# Side chains at the interface of a Cas5 minibinder

The surface this binder covers on Streptomyces Cas5, a CRISPR-associated protein, is a patch of strands and neighboring loops bearing aromatic, aliphatic and charged side chains. The 86-residue minibinder meets it mainly through its second and fourth helices. All structures and binding effects described here come from computer modelling rather than measurement.

Target sequence: MNVQREPLTAWRAEFWAPVASFRDPLFPGLSHGLPLPPPSTVRGLLAAATGAPVESLALGMAAWSEGGGVDAETYHPISADGSNPAVSGRVRAVKGGMTIRDRPFLADVRLTVWLPGGDGDRIAQALRRPVWPLCLGRSQDVVHPLGLRRTALHPTDEAIVDHALAPVGGHGVPAATVHRMAASVSLDRLRTSWADYLWCDTATGPYPVRDAYQDDEGQAVWLLTP

Starting binder sequence: SKMERLKRVLKDAEQGKIGLRELIQGIMYFLVNIENEEERRGFLKLMKAFFRRNRNAEFYKEYKPLFKLMLEIILGPSEEVEDVFR

Co-folded model of the target and the binder:
Amino acid sequence: MNVQREPLTAWRAEFWAPVASFRDPLFPGLSHGLPLPPPSTVRGLLAAATGAPVESLALGMAAWSEGGGVDAETYHPISADGSNPAVSGRVRAVKGGMTIRDRPFLADVRLTVWLPGGDGDRIAQALRRPVWPLCLGRSQDVVHPLGLRRTALHPTDEAIVDHALAPVGGHGVPAATVHRMAASVSLDRLRTSWADYLWCDTATGPYPVRDAYQDDEGQAVWLLTP
Amino acid sequence: SKMERLKRVLKDAEQGKIGLRELIQGIMYFLVNIENEEERRGFLKLMKAFFRRNRNAEFYKEYKPLFKLMLEIILGPSEEVEDVFR
Repeated sequence: MNVQREPLTAWRAEFWAPVASFRDPLFPGLSHGLPLPPPSTVRGLLAAATGAPVESLALGMAAWSEGGGVDAETYHPISADGSNPAVSGRVRAVKGGMTIRDRPFLADVRLTVWLPGGDGDRIAQALRRPVWPLCLGRSQDVVHPLGLRRTALHPTDEAIVDHALAPVGGHGVPAATVHRMAASVSLDRLRTSWADYLWCDTATGPYPVRDAYQDDEGQAVWLLTP
Repeated sequence: SKMERLKRVLKDAEQGKIGLRELIQGIMYFLVNIENEEERRGFLKLMKAFFRRNRNAEFYKEYKPLFKLMLEIILGPSEEVEDVFR
């Protein structure tokens, strides 16, 4: 006899950030970031809404961006030797001993979060009137809620994967990439729980899935543990 | 005040003291914190002047659609919002 999962009711919350950046902690010296918010960042957004110190529910998420850019990290030069920046006006950042680090960012970032059960009801209510301003991670990148509605989550063996975040083993979509990301951070911030996730930066049709739900639109949802 | 913070952000961007991400962050911060009609009208007037001064700048040409999306999502589509970008 197989363990049969029961259908769930969940809140489906949508968010938008005009810009966002997600640092890759495994490659801090490189000029690139993660292509989507890690689950720990999503948990932080929810905690800002509720005012709770952590939000550790199992949740689903999917993420999109329409583009990106590079924003030069510029320090106003006080040159290392006191030289006048006007002498190097056309090359001011280089001559003053200042290092310009390119900082990639994502534009038009969209995030969907599925919030099941009673914790979902509590968090959904808080999202209507957040305790703190919503932002993504440690950045000052403001997040704007786009919508909040109920949906059913039905256990399924086939669903539209389309940008959903899955644990490794959740599907075999060839275009998916693997990302090691923080699942959660402990209350004292001394421990980070890491996991490997699958993500597709492309729309997919129905595909075989494991340990997934689908929502009322056929979107695959994996409930990600902290 | 919020308005003085926004004016500083716009000035710093024109002077090259901040980049595009910081400009977008500052505009978004004001947008999500508009509390009344006076602030909304002042914002629209200020942004129209700012975008007109920068209409030929590379950042504006490339990111005009994003700026328009920001205003439309937060304030709603309207003739006033369209006018900001004329």

Each candidate is made by mutating the reference, the best binder so far, and is compared with it. The starting binder is the first reference.

## Leu69→Lys

What happens when lysine replaces Leu69 in helix 4?

Predicted affinity rises sharply. Leucine rests against target Trp16, and lysine keeps that contact while forming a salt bridge with target Asp108. Binder Leu66 also gains contact with the tryptophan. Lysine probably suits the site because its hydrocarbon stem can cover the ring while its charged tip reaches the acid. This candidate becomes the reference.

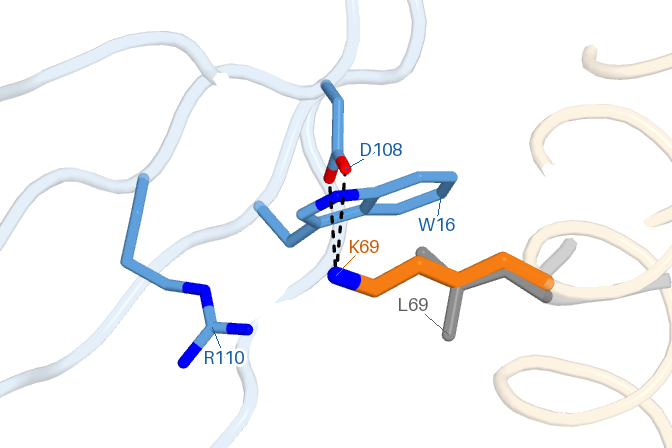
Leu69→Lys near target Trp16, Asp108 and Arg110, with the old side chain gray, the new one orange and target residues blue. Throughout, dashed lines are the polar contacts of just the one model drawn; the text follows the consensus of the predictions, so the two can differ.

## Glu22→Arg

How does the charge reversal Glu22→Arg, in helix 2, affect the design?

Predicted affinity stays about level. Glutamate lies near the similarly charged target Asp71, whereas arginine forms a salt bridge with target Glu73. The contacts do not explain why this more attractive pairing brings no gain. Glu22 stays.

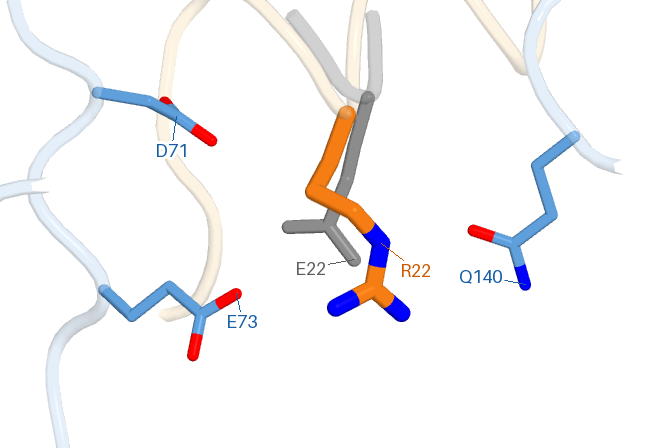
Glu22→Arg beside target Asp71, Glu73 and Gln140.

## Leu20→Val

What follows from shortening Leu20, in helix 2, to valine?

The mutation raises predicted affinity. Both side chains touch target Phe105, although leucine's backbone hydrogen bond to target Asp71 is absent in this candidate. The binder shifts, and its Tyr63 now meets the same phenylalanine, suggesting that the smaller residue lets both helices settle around the ring. Val20 is carried forward.

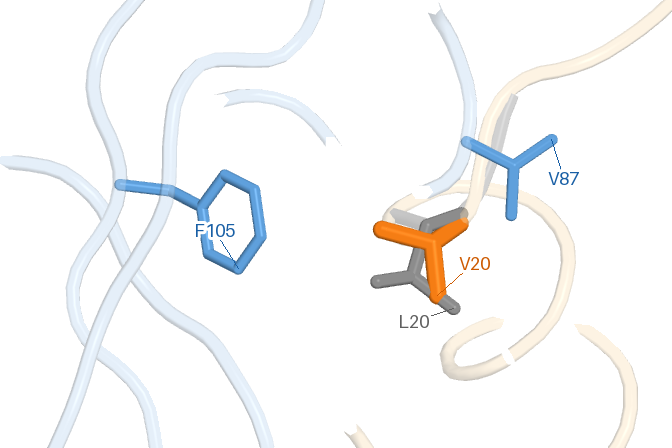
Leu20→Val with target Val87 and Phe105, the old binder laid onto the new pose.

## Ile73→Gln

How does glutamine fare in place of Ile73 in helix 4?

Predicted affinity falls steeply. Isoleucine lies against target Trp16 and His144, while glutamine keeps only the tryptophan contact in an altered pose. A polar amide is probably a poor substitute for a branched hydrocarbon beside these rings. The reference keeps Ile73.

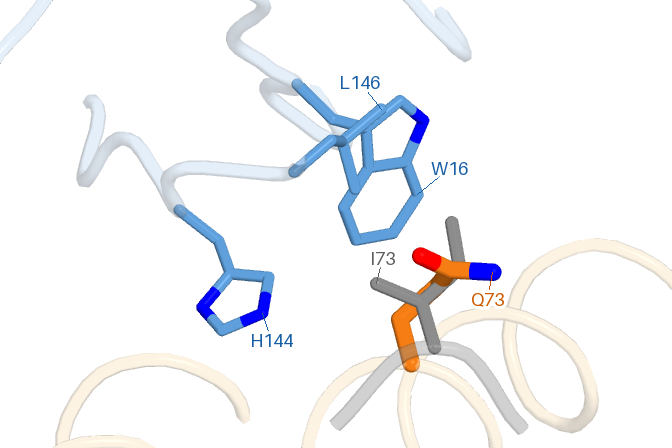
Ile73→Gln with target Trp16, His144 and Leu146.

## Glu58→Pro

What does proline do in place of Glu58 in helix 4?

It leaves predicted affinity essentially unchanged. Glutamate only grazes target Ser88, and proline has no lasting contact with Cas5. Although the binder moves, there seems to be little to lose here. The mutation is not kept.

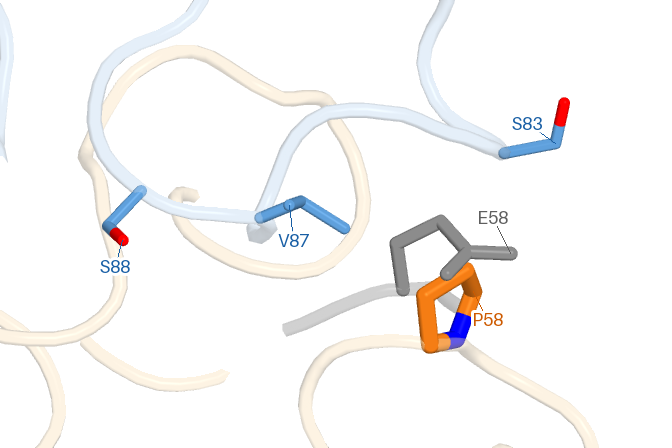
Glu58→Pro with target Ser83, Val87 and Ser88.

## Phe59→Trp

What comes of enlarging a helix 4 ring through Phe59→Trp?

Predicted affinity holds steady. Phenylalanine makes no consistent contact with Cas5, and tryptophan merely brushes target Val87, probably burying too little surface to matter. Phe59 remains.

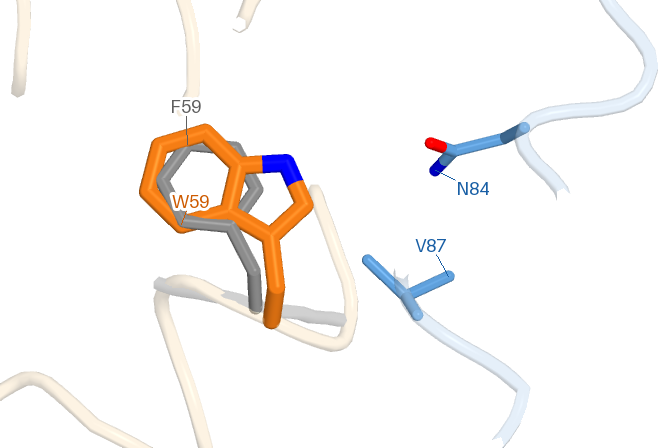
Phe59→Trp with target Asn84 and Val87, the old binder superimposed on the new pose.

## Arg21→Leu and Tyr29→Ile

How does a candidate with both Arg21→Leu and Tyr29→Ile, in helix 2, compare?

Its predicted affinity rises. Arg21 touches target Val19 and Phe105 but sits near the positive target Arg138. In a shifted pose, leucine keeps the nonpolar contacts, sheds the charge and also meets target Asp71. Binder Tyr29 has no stable partner on Cas5, and isoleucine only skims target Gln140 and Val142. Relief of charge repulsion is plausible, but neither mutation can be credited alone. Both enter the reference.

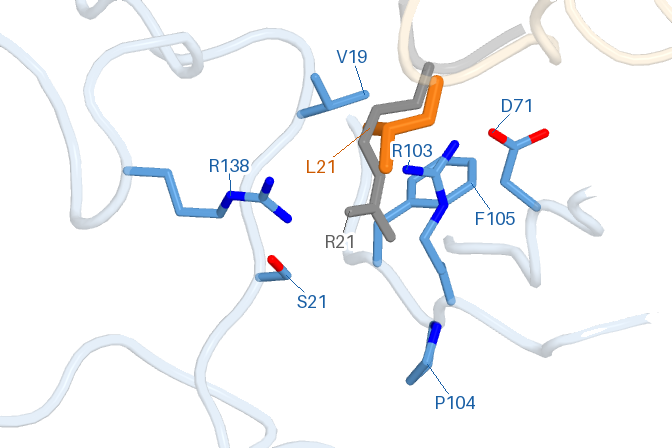
Arg21→Leu among target residues including Val19, Asp71, Phe105 and Arg138.

## Lys69→Tyr

What is the effect of exchanging Lys69, in helix 4, for tyrosine?

A large fall in predicted affinity follows. Tyrosine still leans on target Trp16, but the salt bridge to target Asp108 disappears. The binder moves and its Ile73 reaches target Leu146, without making up the loss. Like leucine, tyrosine lacks the positive charge that this site appears to reward. Lys69 is retained.

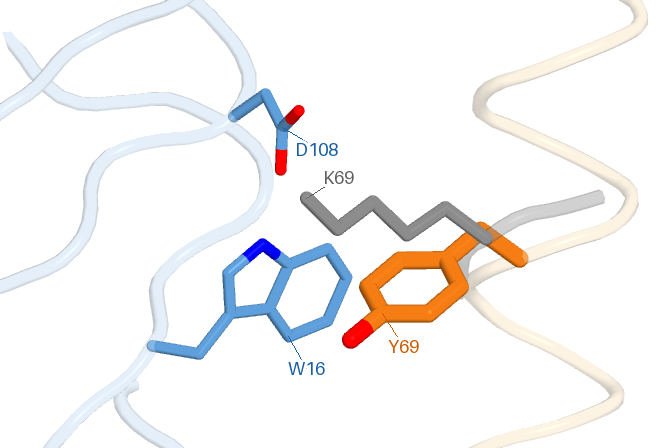
Lys69→Tyr beside target Trp16 and Asp108.

## Gln25→Arg and Lys69→Met

What happens when Gln25→Arg in helix 2 accompanies Lys69→Met in helix 4?

Predicted affinity falls sharply. In the reference, Gln25 touches target Gln140 and hydrogen-bonds to target Asp141, while Lys69 spans target Trp16 and Asp108. The candidate cannot be placed reliably, so its contacts are unknown. Methionine cannot form lysine's salt bridge, and arginine may fit glutamine's site poorly, but their effects cannot be separated. Neither is kept.

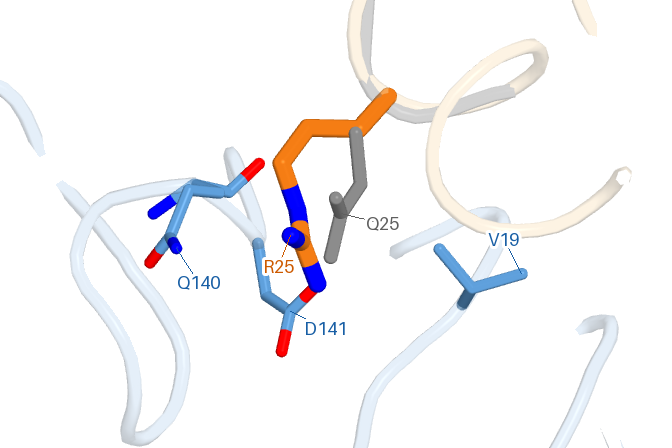
Gln25→Arg with target Val19, Gln140 and Asp141, the candidate laid onto the reference pose.

## Val20→Leu

With leucine now next door in helix 2, what does Val20→Leu do?

It lowers predicted affinity. Either residue makes a backbone hydrogen bond to target Asp71 here, but only valine touches target Phe105. The binder shifts, and its Tyr63 also loses that ring, again suggesting that extra bulk at position 20 changes how helix 4 sits. Val20 stays.

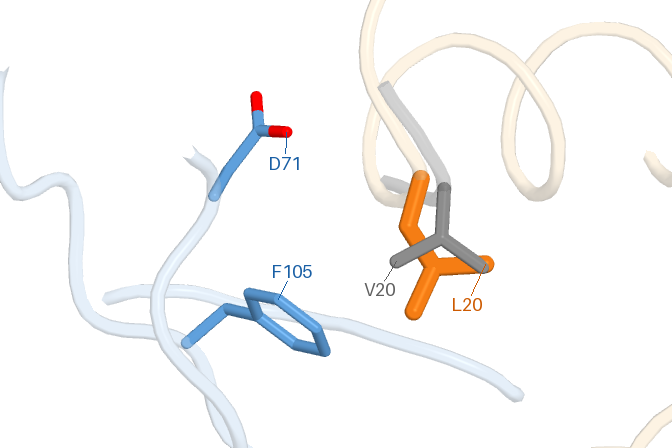
Val20→Leu beside target Asp71 and Phe105.

## Leu66→Lys and Met70→Glu

How does the design respond to Leu66→Lys together with Met70→Glu in helix 4?

Predicted affinity falls a long way. Both original residues nestle against target Trp16 and Pro18, and Leu66 also touches target Asp108. No dependable pose emerges for the candidate. Burying charges against a largely nonpolar patch is a likely cost, though each mutation's share is unknown. The reference stands.

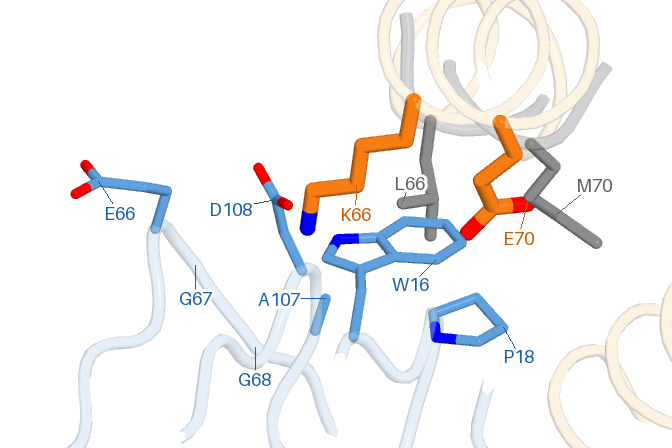
Leu66→Lys and Met70→Glu near target Trp16, Pro18 and Asp108, the candidate laid onto the reference pose.

## Val20→Leu and Leu21→Arg

What results from restoring two starting residues in helix 2, through Val20→Leu and Leu21→Arg?

Predicted affinity falls. Leucine keeps valine's contacts with target Asp71 and Phe105. Arginine retains the contacts of Leu21, adding a hydrogen bond to target Ser21 and a salt bridge to target Asp141, but it also lies against the like-charged target Arg138. The binder shifts, and its Tyr63 leaves target Phe105. Because Val20→Leu alone also lowers predicted affinity, arginine's part is uncertain. Neither mutation is adopted.

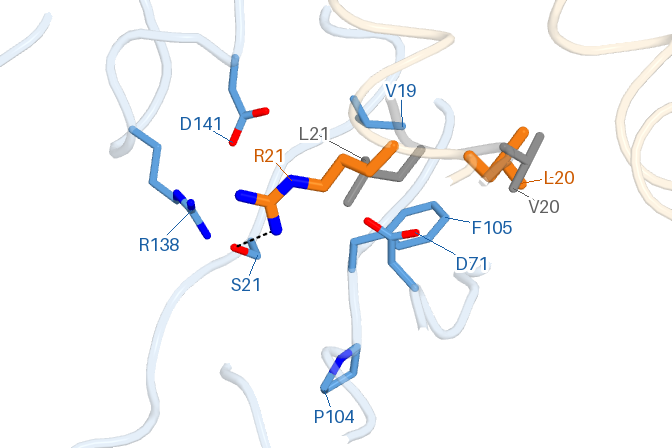
Val20→Leu and Leu21→Arg among target residues including Ser21, Asp71, Phe105, Arg138 and Asp141.

## Leu21→Ile

Does swapping Leu21, in helix 2, for its isomer isoleucine make a difference?

Yes, predicted affinity falls. Both residues contact target Val19, Asp71 and Phe105, but the pose changes and binder Val20 loses the phenylalanine. Branching closer to the backbone may disturb the neighbor's fit. The reference keeps Leu21.

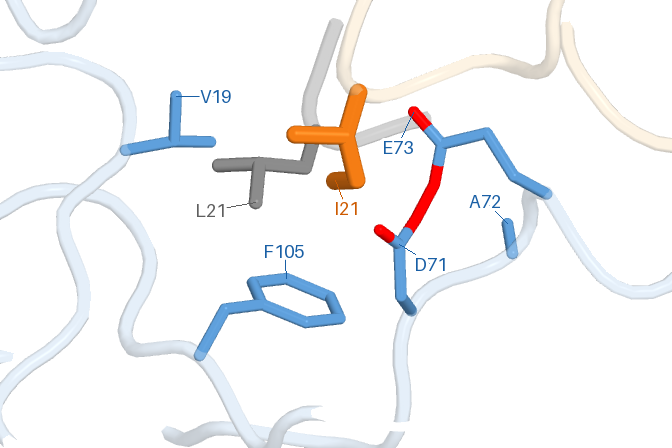
Leu21→Ile with target Val19, Asp71, Ala72, Glu73 and Phe105.

## Val32→Lys

How does lysine compare with Val32 in helix 2?

Predicted affinity is much the same. Lysine preserves valine's contact with target Val142 and adds a hydrogen bond to target His144. That bond may only repay the cost of restraining a flexible, well-hydrated side chain. Val32 remains.

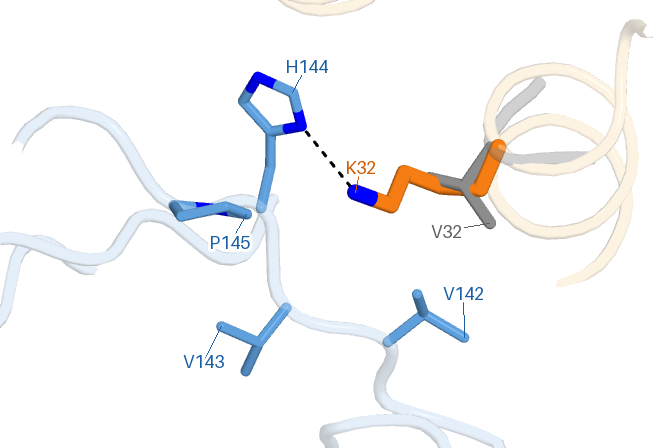
Val32→Lys beside target Val142, Val143, His144 and Pro145.

## Gly19→Tyr

What happens when Gly19, in the loop before helix 2, becomes tyrosine?

The result is a fall in predicted affinity. Glycine scarcely reaches target Asp71, whereas tyrosine lies against target Ala72, Tyr75 and His76. However, the binder moves and its Val20 parts from target Phe105, so the new contacts may come at the expense of a better fit. Gly19 is retained.

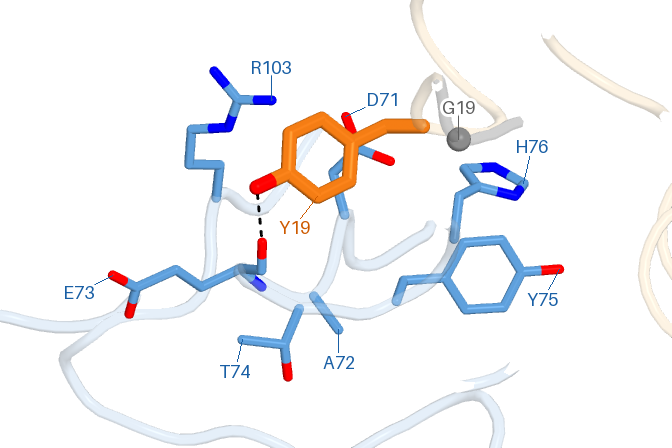
Gly19→Tyr near target Asp71, Ala72, Tyr75 and His76, the old binder laid onto the new pose.

## Tyr63→Ile

What does replacing Tyr63 with isoleucine do in helix 4?

Predicted affinity falls with this mutation. Tyrosine rests on target Phe105, while isoleucine finds no persistent contact in the shifted complex. The shorter side chain probably cannot reach as far as the aromatic ring. Tyr63 stays.

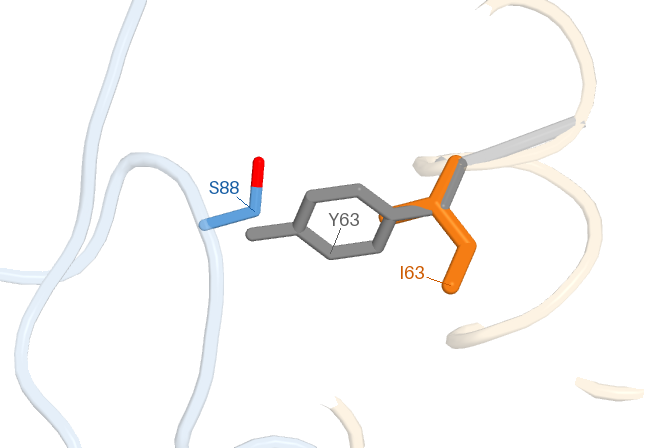
Tyr63→Ile with target Ser88, the old binder superimposed on the new pose.

## What Cas5 wants from a binder

The best design carries Leu20→Val, Arg21→Leu, Tyr29→Ile and Leu69→Lys. Its predicted affinity is far above that of the starting binder, and its interface is modelled with confidence.

Final binder sequence: SKMERLKRVLKDAEQGKIGVLELIQGIMIFLVNIENEEERRGFLKLMKAFFRRNRNAEFYKEYKPLFKKMLEIILGPSEEVEDVFR

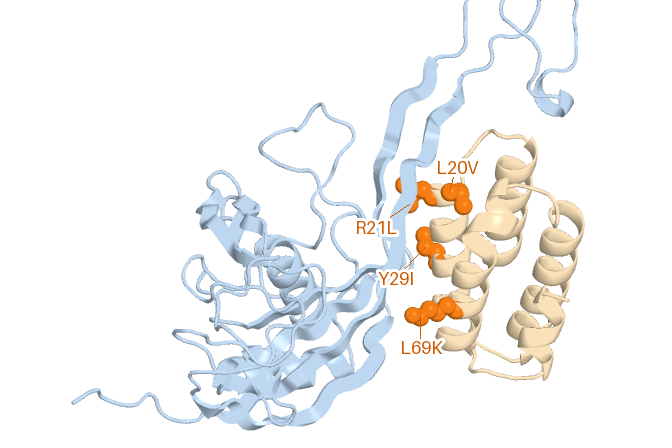
The final complex, with Cas5 pale blue, the binder pale orange and side chains that differ from the start shown as orange spheres.

On binder helix 4, the predictions favor nonpolar Leu66, Met70 and Ile73 around target Trp16, with the first two also covering target Pro18 and the third joining binder Ile74 against target His144. They prefer lysine at position 69, where it can both touch the tryptophan and pair with target Asp108.

Around target Phe105, they favor a compact valine at binder position 20, leucine over isoleucine at 21, and an aromatic tyrosine at 63. Along helix 2, Ile24 and Met28 extend the nonpolar contact and Gln25 hydrogen-bonds to target Asp141, although none of these three is tested alone.

The predictions argue against charging binder positions 66 and 70 together, placing a polar amide at 73, removing the positive charge at 69, or adding bulk at 19 or 20. Extra polar bonds from positions 22 and 32 bring no clear predicted gain, and neither do the mutations at 58 and 59. Overall, they favor preserving the fit around target Trp16 and Phe105 over simply adding contacts.